# Reshaping a nanobody against a Sphingomonadales flagellin

Here is the target, a Sphingomonadales flagellin, possibly just one domain of it: MLMLRQNPHDAYRKVQVNARILGSDHKDLVAICFEQVVSEVGRAIRANETGDTTNRSEALTRAIAAITALEMGLDRSNPVAGALEQLYGAARETILGCVVSFNTEAMSEVRSDFAEIGAALTAAN

And here is the starting nanobody: QVQLQESGGGLVQAGGSLRLSCAASGNPLDLLLMGWYRQAPGKEREFVAAILGSRGIYYADSVKGRFTISRDNAKNTVYLQMNSLKPEDTAVYYCASGVSDYWGQGTQVTVSS

Structure prediction before any mutation:
Amino acid sequence: MLMLRQNPHDAYRKVQVNARILGSDHKDLVAICFEQVVSEVGRAIRANETGDTTNRSEALTRAIAAITALEMGLDRSNPVAGALEQLYGAARETILGCVVSFNTEAMSEVRSDFAEIGAALTAAN
Amino acid sequence: QVQLQESGGGLVQAGGSLRLSCAASGNPLDLLLMGWYRQAPGKEREFVAAILGSRGIYYADSVKGRFTISRDNAKNTVYLQMNSLKPEDTAVYYCASGVSDYWGQGTQVTVSS
């Protein structure tokens, strides 16, 4: 019931603070969040392989926080915003499902998709 | 630099089909993040379908099961196959690239009852 609860404003605020600490502007927040999803999903997969339920839970929580930040920062003027919204929602459902029953194949797809899409979104920068 | 040209619009009876094409020129990476939107008179532009990356295909709920988006990388073209058309599908349809943040000029689709 209470697991993986995170205030959406807190998640977004944490990403903004991290971007400013790294010297990044708002323009880089999307890239940072995509990289965070890739990194934390990868960490969750590795933790699951070794039975490390503490690190697995932490990675799932951080991946959800990054997804939440992406949802809150969605630029509706972006030509693919509607598809991005669906991507984020589907990823959230997959990650939340892993709290109950871990699905390595689905998580590997999330990782691969976010890596590819994140790179394409920032290629013109 | 980037040019997106839609074609395939027209007048069709309800229940009919049309296939829209969006030819991209200039940057081949545009095909990685391509979407279709539509705008009916007096309404806001709404998402229809998109391809994100090599396997991500997404649809608005209103068109799922009736519309199919596809891509032909050799022709630098994205397609929208529209089946079981309804009068509510009447709109100007736009293709757009999330890579270059560029929109086509649009093609009119009119579905008569």

The site is a largely helical surface. It runs from a loop at the target's Asn78, Pro79 and Val80, past Leu84 and Leu87, to a helix bearing Asp113, Glu116, Ile117, Ala120 and Leu121. Residues are numbered sequentially along each chain, not by an antibody scheme.

Every structure and every change in binding here is computed, with nothing measured at the bench. We compare each candidate with the parent, the best design so far.

## Phenylalanine in place of Leu52, lysine in place of Ser54

The calculation strongly disfavors this candidate and finds no reliable binding mode. In the parent's CDR2, Leu52 nestles among the target's Val80, Ala83, Leu84, Leu87 and Ile117, while Ser54 hydrogen-bonds to its Glu116. A ring may crowd that hollow, or lysine may be too long to replace serine's bond.

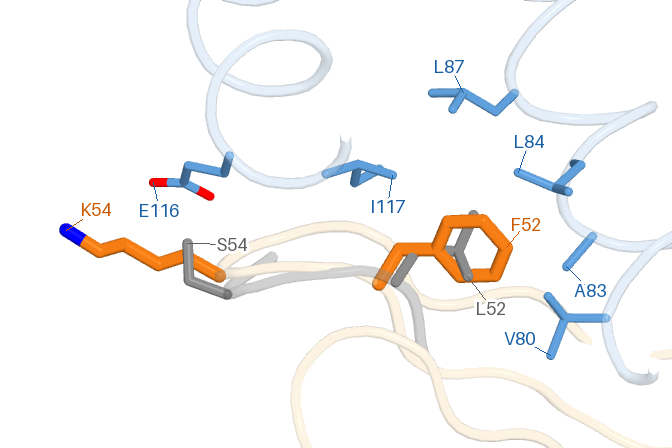
Phe52 and Lys54 near the target's Leu84, Glu116 and Ile117, with old side chains gray, new ones orange and target residues blue. Dashes in these pictures mark polar contacts in a single prediction; the text counts only contacts that most of the models share.

## Leucine in place of Ser54, methionine in place of Val99

Predicted binding is far weaker, and the model cannot place the nanobody with confidence. Leucine lacks the hydroxyl that reaches the target's Glu116. Methionine lengthens a CDR3 residue that only grazes the target's Ala120 and Ala124. Either could be responsible.

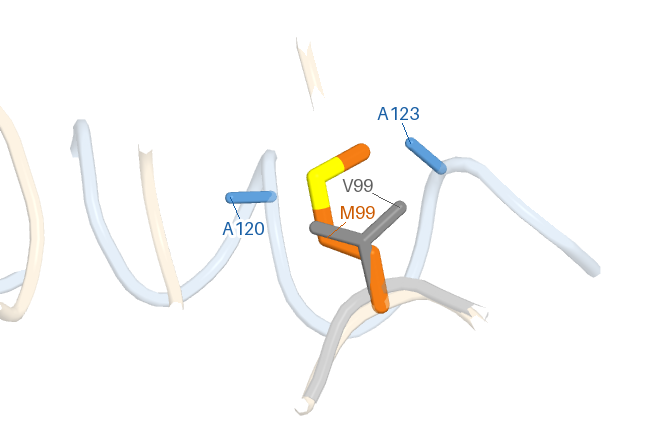
Met99 near the target's Ala120 and Ala123, with the candidate laid onto the parent's pose.

## Phenylalanine in place of Gly98, valine in place of Asp101

This pair is heavily disfavored by the calculation, leaving no trustworthy complex. In CDR3, Gly98 skims the target's Asn78–Val80 loop and Leu121, while Asp101 rests against its Pro79. There may be no room for a ring where glycine sits.

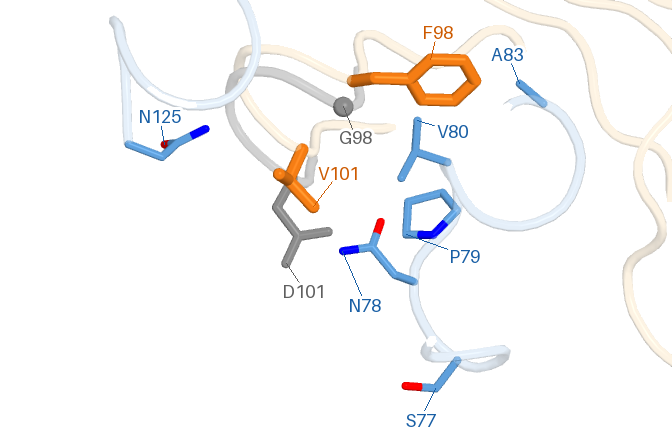
Phe98 and Val101 by the target's Asn78, Pro79 and Val80.

## Leucine in place of Tyr59, valine in place of Asp101

The calculation sees essentially no change, so the parent stays. The backbone hydrogen bond from CDR2 position 59 to the target's Gln86 disappears. Val101 keeps the contact with the target's Pro79, and the backbone of the binder's Gly98 gains a bond to the target's Asn78. Since valine is tolerated here, Phe98 looks the likelier cause of the previous loss.

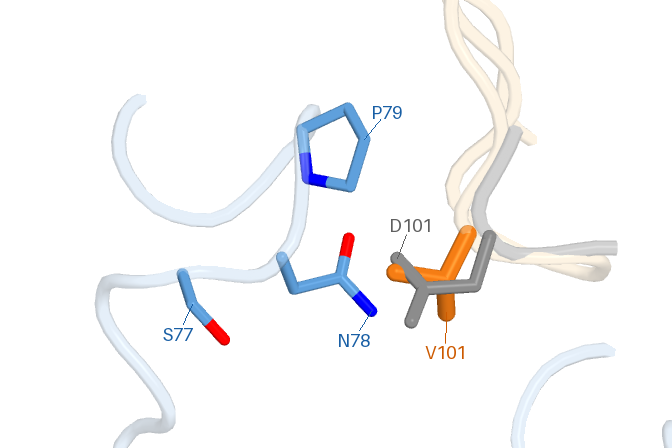
Val101 beside the target's Ser77, Asn78 and Pro79.

## Valine in place of Leu33

This candidate is predicted to bind more weakly. In CDR1, Leu33 lies against the target's Ala120 and Leu121. The shorter valine keeps Leu121 but trades Ala120 for Val80, which apparently gives a poorer fit in this parent.

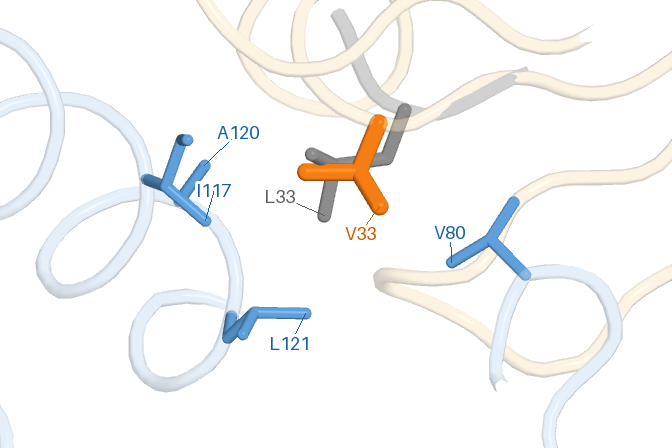
Val33 among the target's Val80, Ile117, Ala120 and Leu121.

## Serine in place of Val99, valine in place of Asp101

The calculation favors this pair, and it becomes the parent. Ser99 only brushes the target's Ala120, Val101 stays against its Pro79, and the bond from the binder's Gly98 to the target's Asn78 appears again. A smaller, polar residue at 99 may help CDR3 settle, though neither substitution is tested alone.

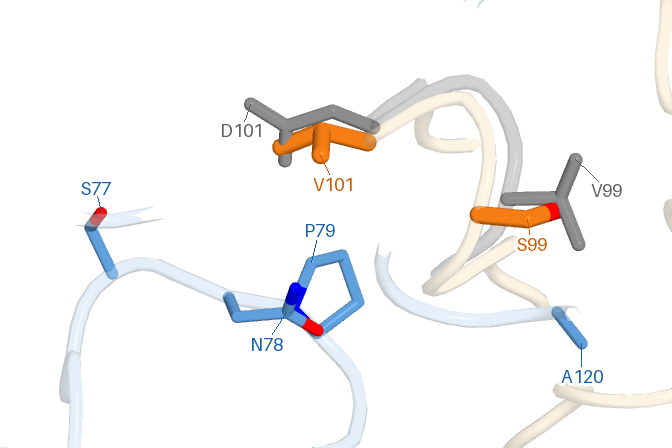
Ser99 and Val101 with the target's Asn78, Pro79 and Ala120.

## Tyrosine in place of Leu33

Binding is predicted to weaken sharply, with no dependable pose. Leucine meets the target's Ala120 and Leu121, and a rigid ring with a polar tip is probably too much for that nonpolar space.

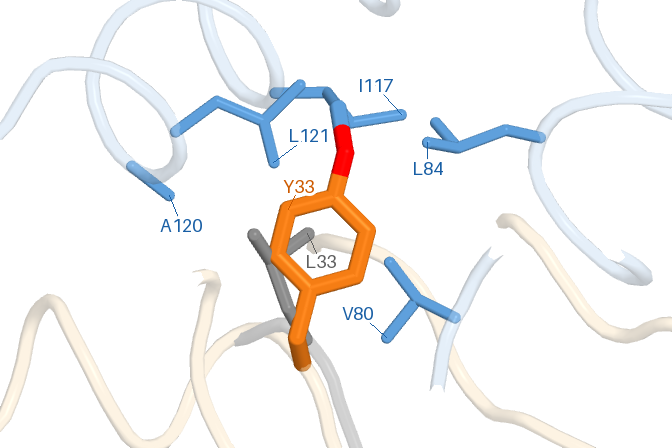
Tyr33 near the target's Val80, Ala120 and Leu121.

## Valine in place of Leu33, alongside Ser99 and Val101

Now this substitution is predicted to bind more tightly, and we carry it forward. Valine keeps both of leucine's partners, the target's Ala120 and Leu121. The binder's Leu29 also reaches Ala120, its Ala50 meets the target's Val80, and its Ser99 backbone bonds to the target's Lys27.

So the same substitution has opposite effects in two parents. With CDR3 altered, a shorter side chain may let the neighboring loops draw closer to the target.

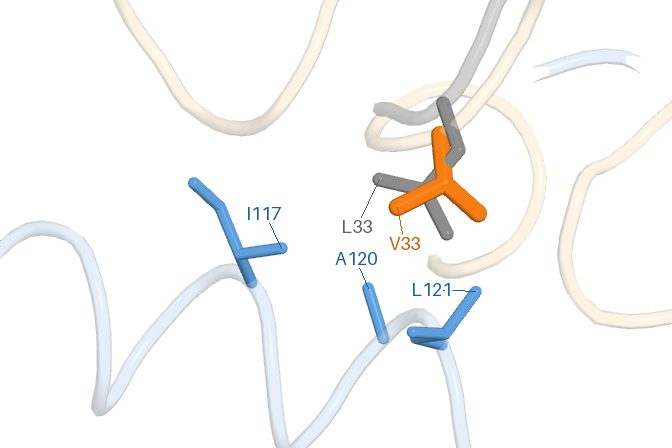
Val33 with the target's Ile117, Ala120 and Leu121.

## Phenylalanine in place of Met34, isoleucine in place of Gly35

The calculation disfavors this candidate by a wide margin. Both original CDR1 residues only graze the target's Val80. Ile35 now presses on Val80 and Pro79, while Phe34 makes no lasting contact. The nanobody shifts, its Leu29 and Leu32 leaving the target's Ala120 and its Ala50 leaving Val80. The added bulk seems to displace more packing than it provides.

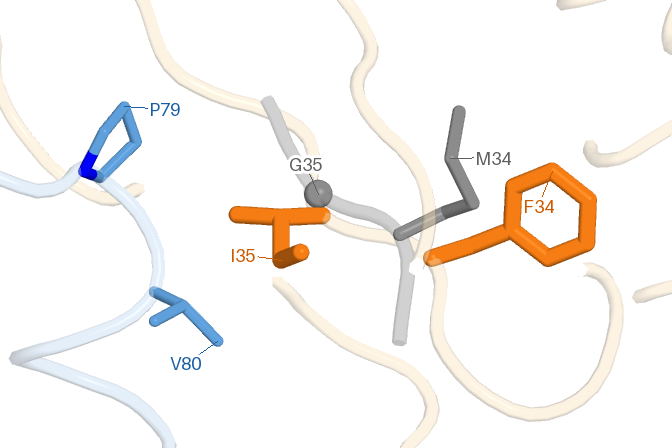
Phe34 and Ile35 by the target's Pro79 and Val80.

## Arginine in place of Gly56, asparagine in place of Val101

Tighter binding is predicted, making this the new parent. Gly56 in CDR2 has no steady partner, whereas arginine lies along the target's Leu87 and forms a salt bridge with its Asp113. Asn101 keeps the target's Pro79 and adds a hydrogen bond to its Asn78. The binder's Ser99 also bonds to the backbone of the target's Ala120.

Together these gains appear to outweigh the packing lost at the binder's Phe47 and Ala50.

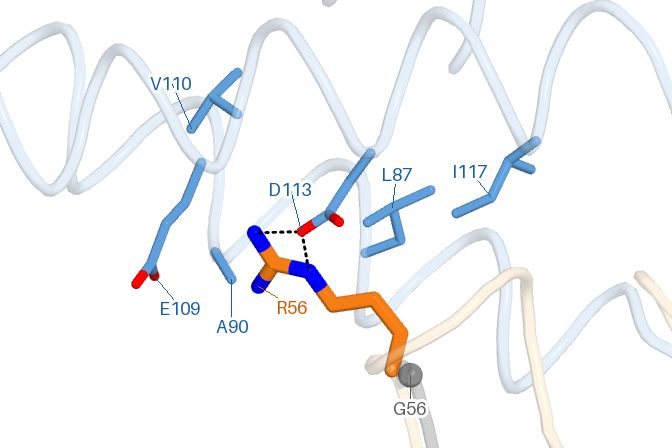
Arg56 with the target's Leu87, Glu109 and Asp113.

## Valine in place of Asn27

This substitution is disfavored by the calculation. Neither residue at this CDR1 position holds a contact with the target, so the effect is presumably indirect. The binder's Leu32 gains contact with the target's Glu116, but its Asn101 loses the bond to the target's Asn78.

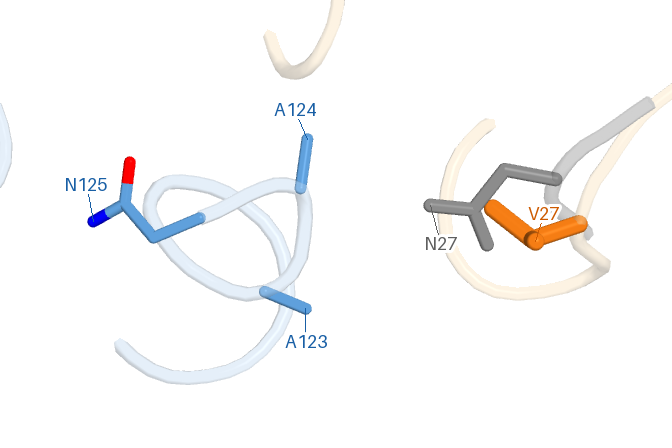
Val27 and the target's Ala123, Ala124 and Asn125.

## Asparagine in place of Arg56, phenylalanine in place of Tyr58

Predicted binding holds about level, and we keep the parent. Asn56 still touches the target's Leu87, and a hydrogen bond to its Asp113 replaces the salt bridge. Phe58, like tyrosine, rests on the target's Ala83 and Gln86. This suggests that neither the charge at 56 nor the hydroxyl at 58 is essential.

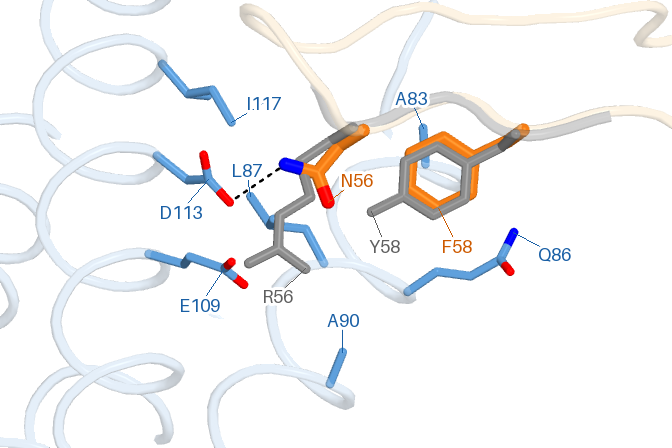
Asn56 and Phe58 with the target's Ala83, Gln86, Leu87 and Asp113.

## Histidine in place of Gly53, phenylalanine in place of Ser99

The calculation comes down hard against this pair and settles on no convincing complex. Gly53 in CDR2 passes by the target's Glu116 and Ile117, where a ring may not fit. Phenylalanine also removes the serine hydroxyl that bonds to the backbone of the target's Ala120.

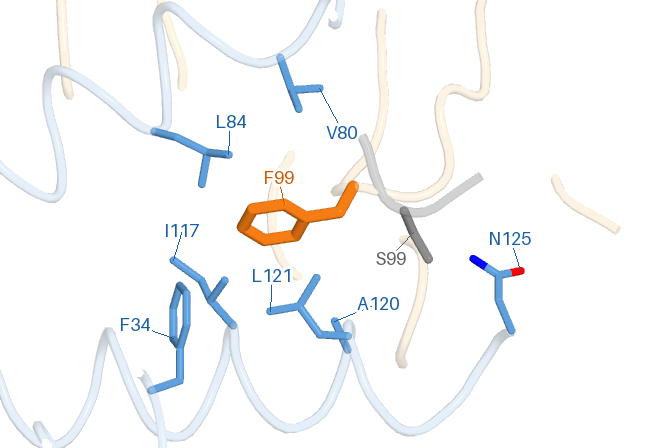
Phe99 near the target's Leu84, Ile117, Ala120 and Leu121.

## Tyrosine in place of Leu52, isoleucine in place of Ser97

Much weaker binding is predicted, and the pose is uncertain. Isoleucine enlarges a CDR3 residue that just brushes the target's Pro79. Tyrosine again puts a ring in the hollow around the target's Leu84 and Ile117. Crowding there is plausible, although both rings tried at 52 come with another substitution.

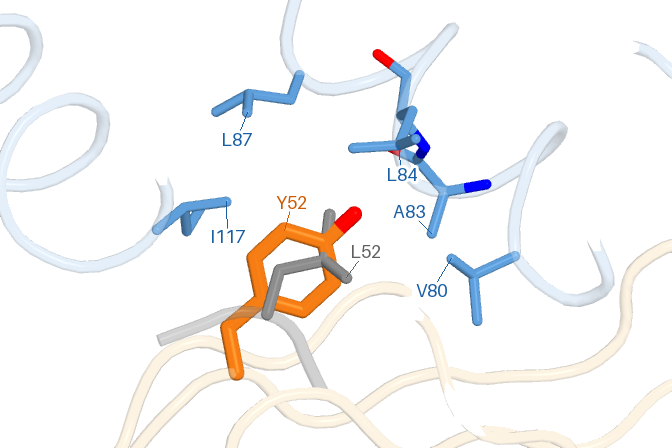
Tyr52 among the target's Val80, Ala83, Leu84, Leu87 and Ile117.

## Arginine in place of Val33, serine in place of Arg56

This candidate is strongly disfavored by the calculation, with no credible docking. Arginine brings length and charge to a nonpolar contact with the target's Ala120. Serine gives up the salt bridge to its Asp113 and may fall short of its Leu87. Because earlier parents dock with only glycine at 56, Arg33 is the stronger suspect.

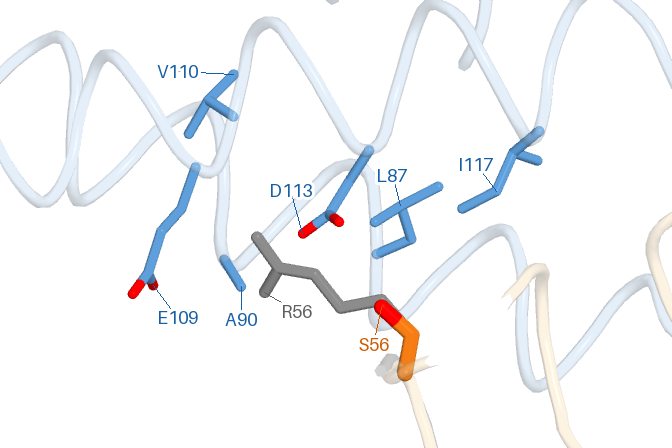
Ser56 near the target's Leu87 and Asp113, with the candidate laid onto the parent's pose.

## Arginine in place of Ser97, phenylalanine in place of Ser99

The pair is predicted to bind far more weakly. Arg97, replacing a light touch on the target's Pro79, bonds to its Ala123 backbone and lies against its Ala124. Phe99 gives up serine's bonds to the target's Lys27 and Ala120, instead meeting its Leu84, Ile117 and Leu121 and making a backbone bond to its Asn78.

Meanwhile the binder's Gly98 and Asn101 both lose their bonds to Asn78, and its Leu29 moves from the target's Ala120 to Ala123. The new contacts seem to come at the cost of a better CDR3 arrangement.

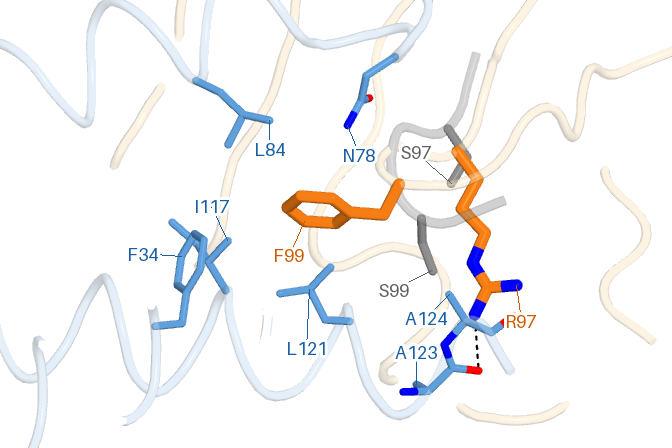
Arg97 and Phe99 with the target's Asn78, Leu84, Leu121 and Ala123.

## What this target wants from a binder

The best design carries Val33, Arg56, Ser99 and Asn101. Its modelled interface is confident, and it is predicted to bind far more tightly than the starting nanobody.

Its sequence is: QVQLQESGGGLVQAGGSLRLSCAASGNPLDLLVMGWYRQAPGKEREFVAAILGSRRIYYADSVKGRFTISRDNAKNTVYLQMNSLKPEDTAVYYCASGSSNYWGQGTQVTVSS

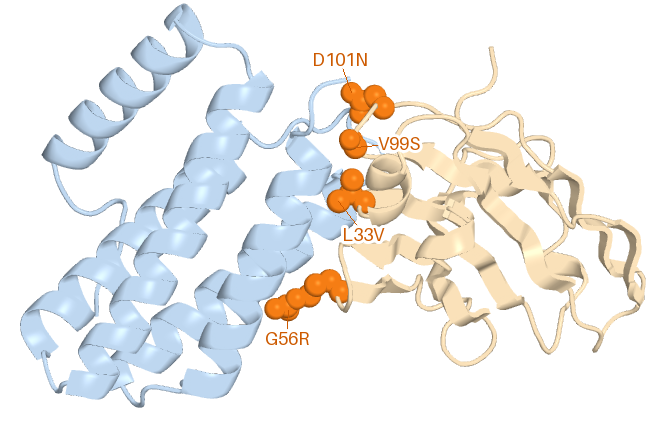
The final complex, with the target pale blue, the binder pale orange and side chains that differ from the start as orange spheres.

The predictions favor aliphatic side chains on the target's nonpolar surface. The binder's Leu52 fills the hollow around the target's Leu84 and Ile117, while its Leu29, Leu32 and Val33 gather at the target's Ala120. Valine is preferred at 33 only with the altered CDR3. The binder's Tyr37, Ala96, Asn101 and Trp103 surround the target's Pro79, and its ring at 58 covers the target's Ala83 and Gln86.

At the edges, the predictions favor hydrogen-bonding partners. In CDR2, Ser54 meets the target's Glu116, and Arg55 and Arg56 meet its Asp113, with asparagine a workable alternative at 56. In CDR3, Gly98 and Asn101 hold the target's Asn78, and Ser99 links to its Lys27 and Ala120.

What the predictions discourage most is added bulk. Tyrosine at binder position 33 is disfavored on its own. So are pairs that put a ring at 52 or 99, put arginine at 33, enlarge Ser54 or Ser97, or fill in Gly35, Gly53 or Gly98, though the blame within each pair remains uncertain.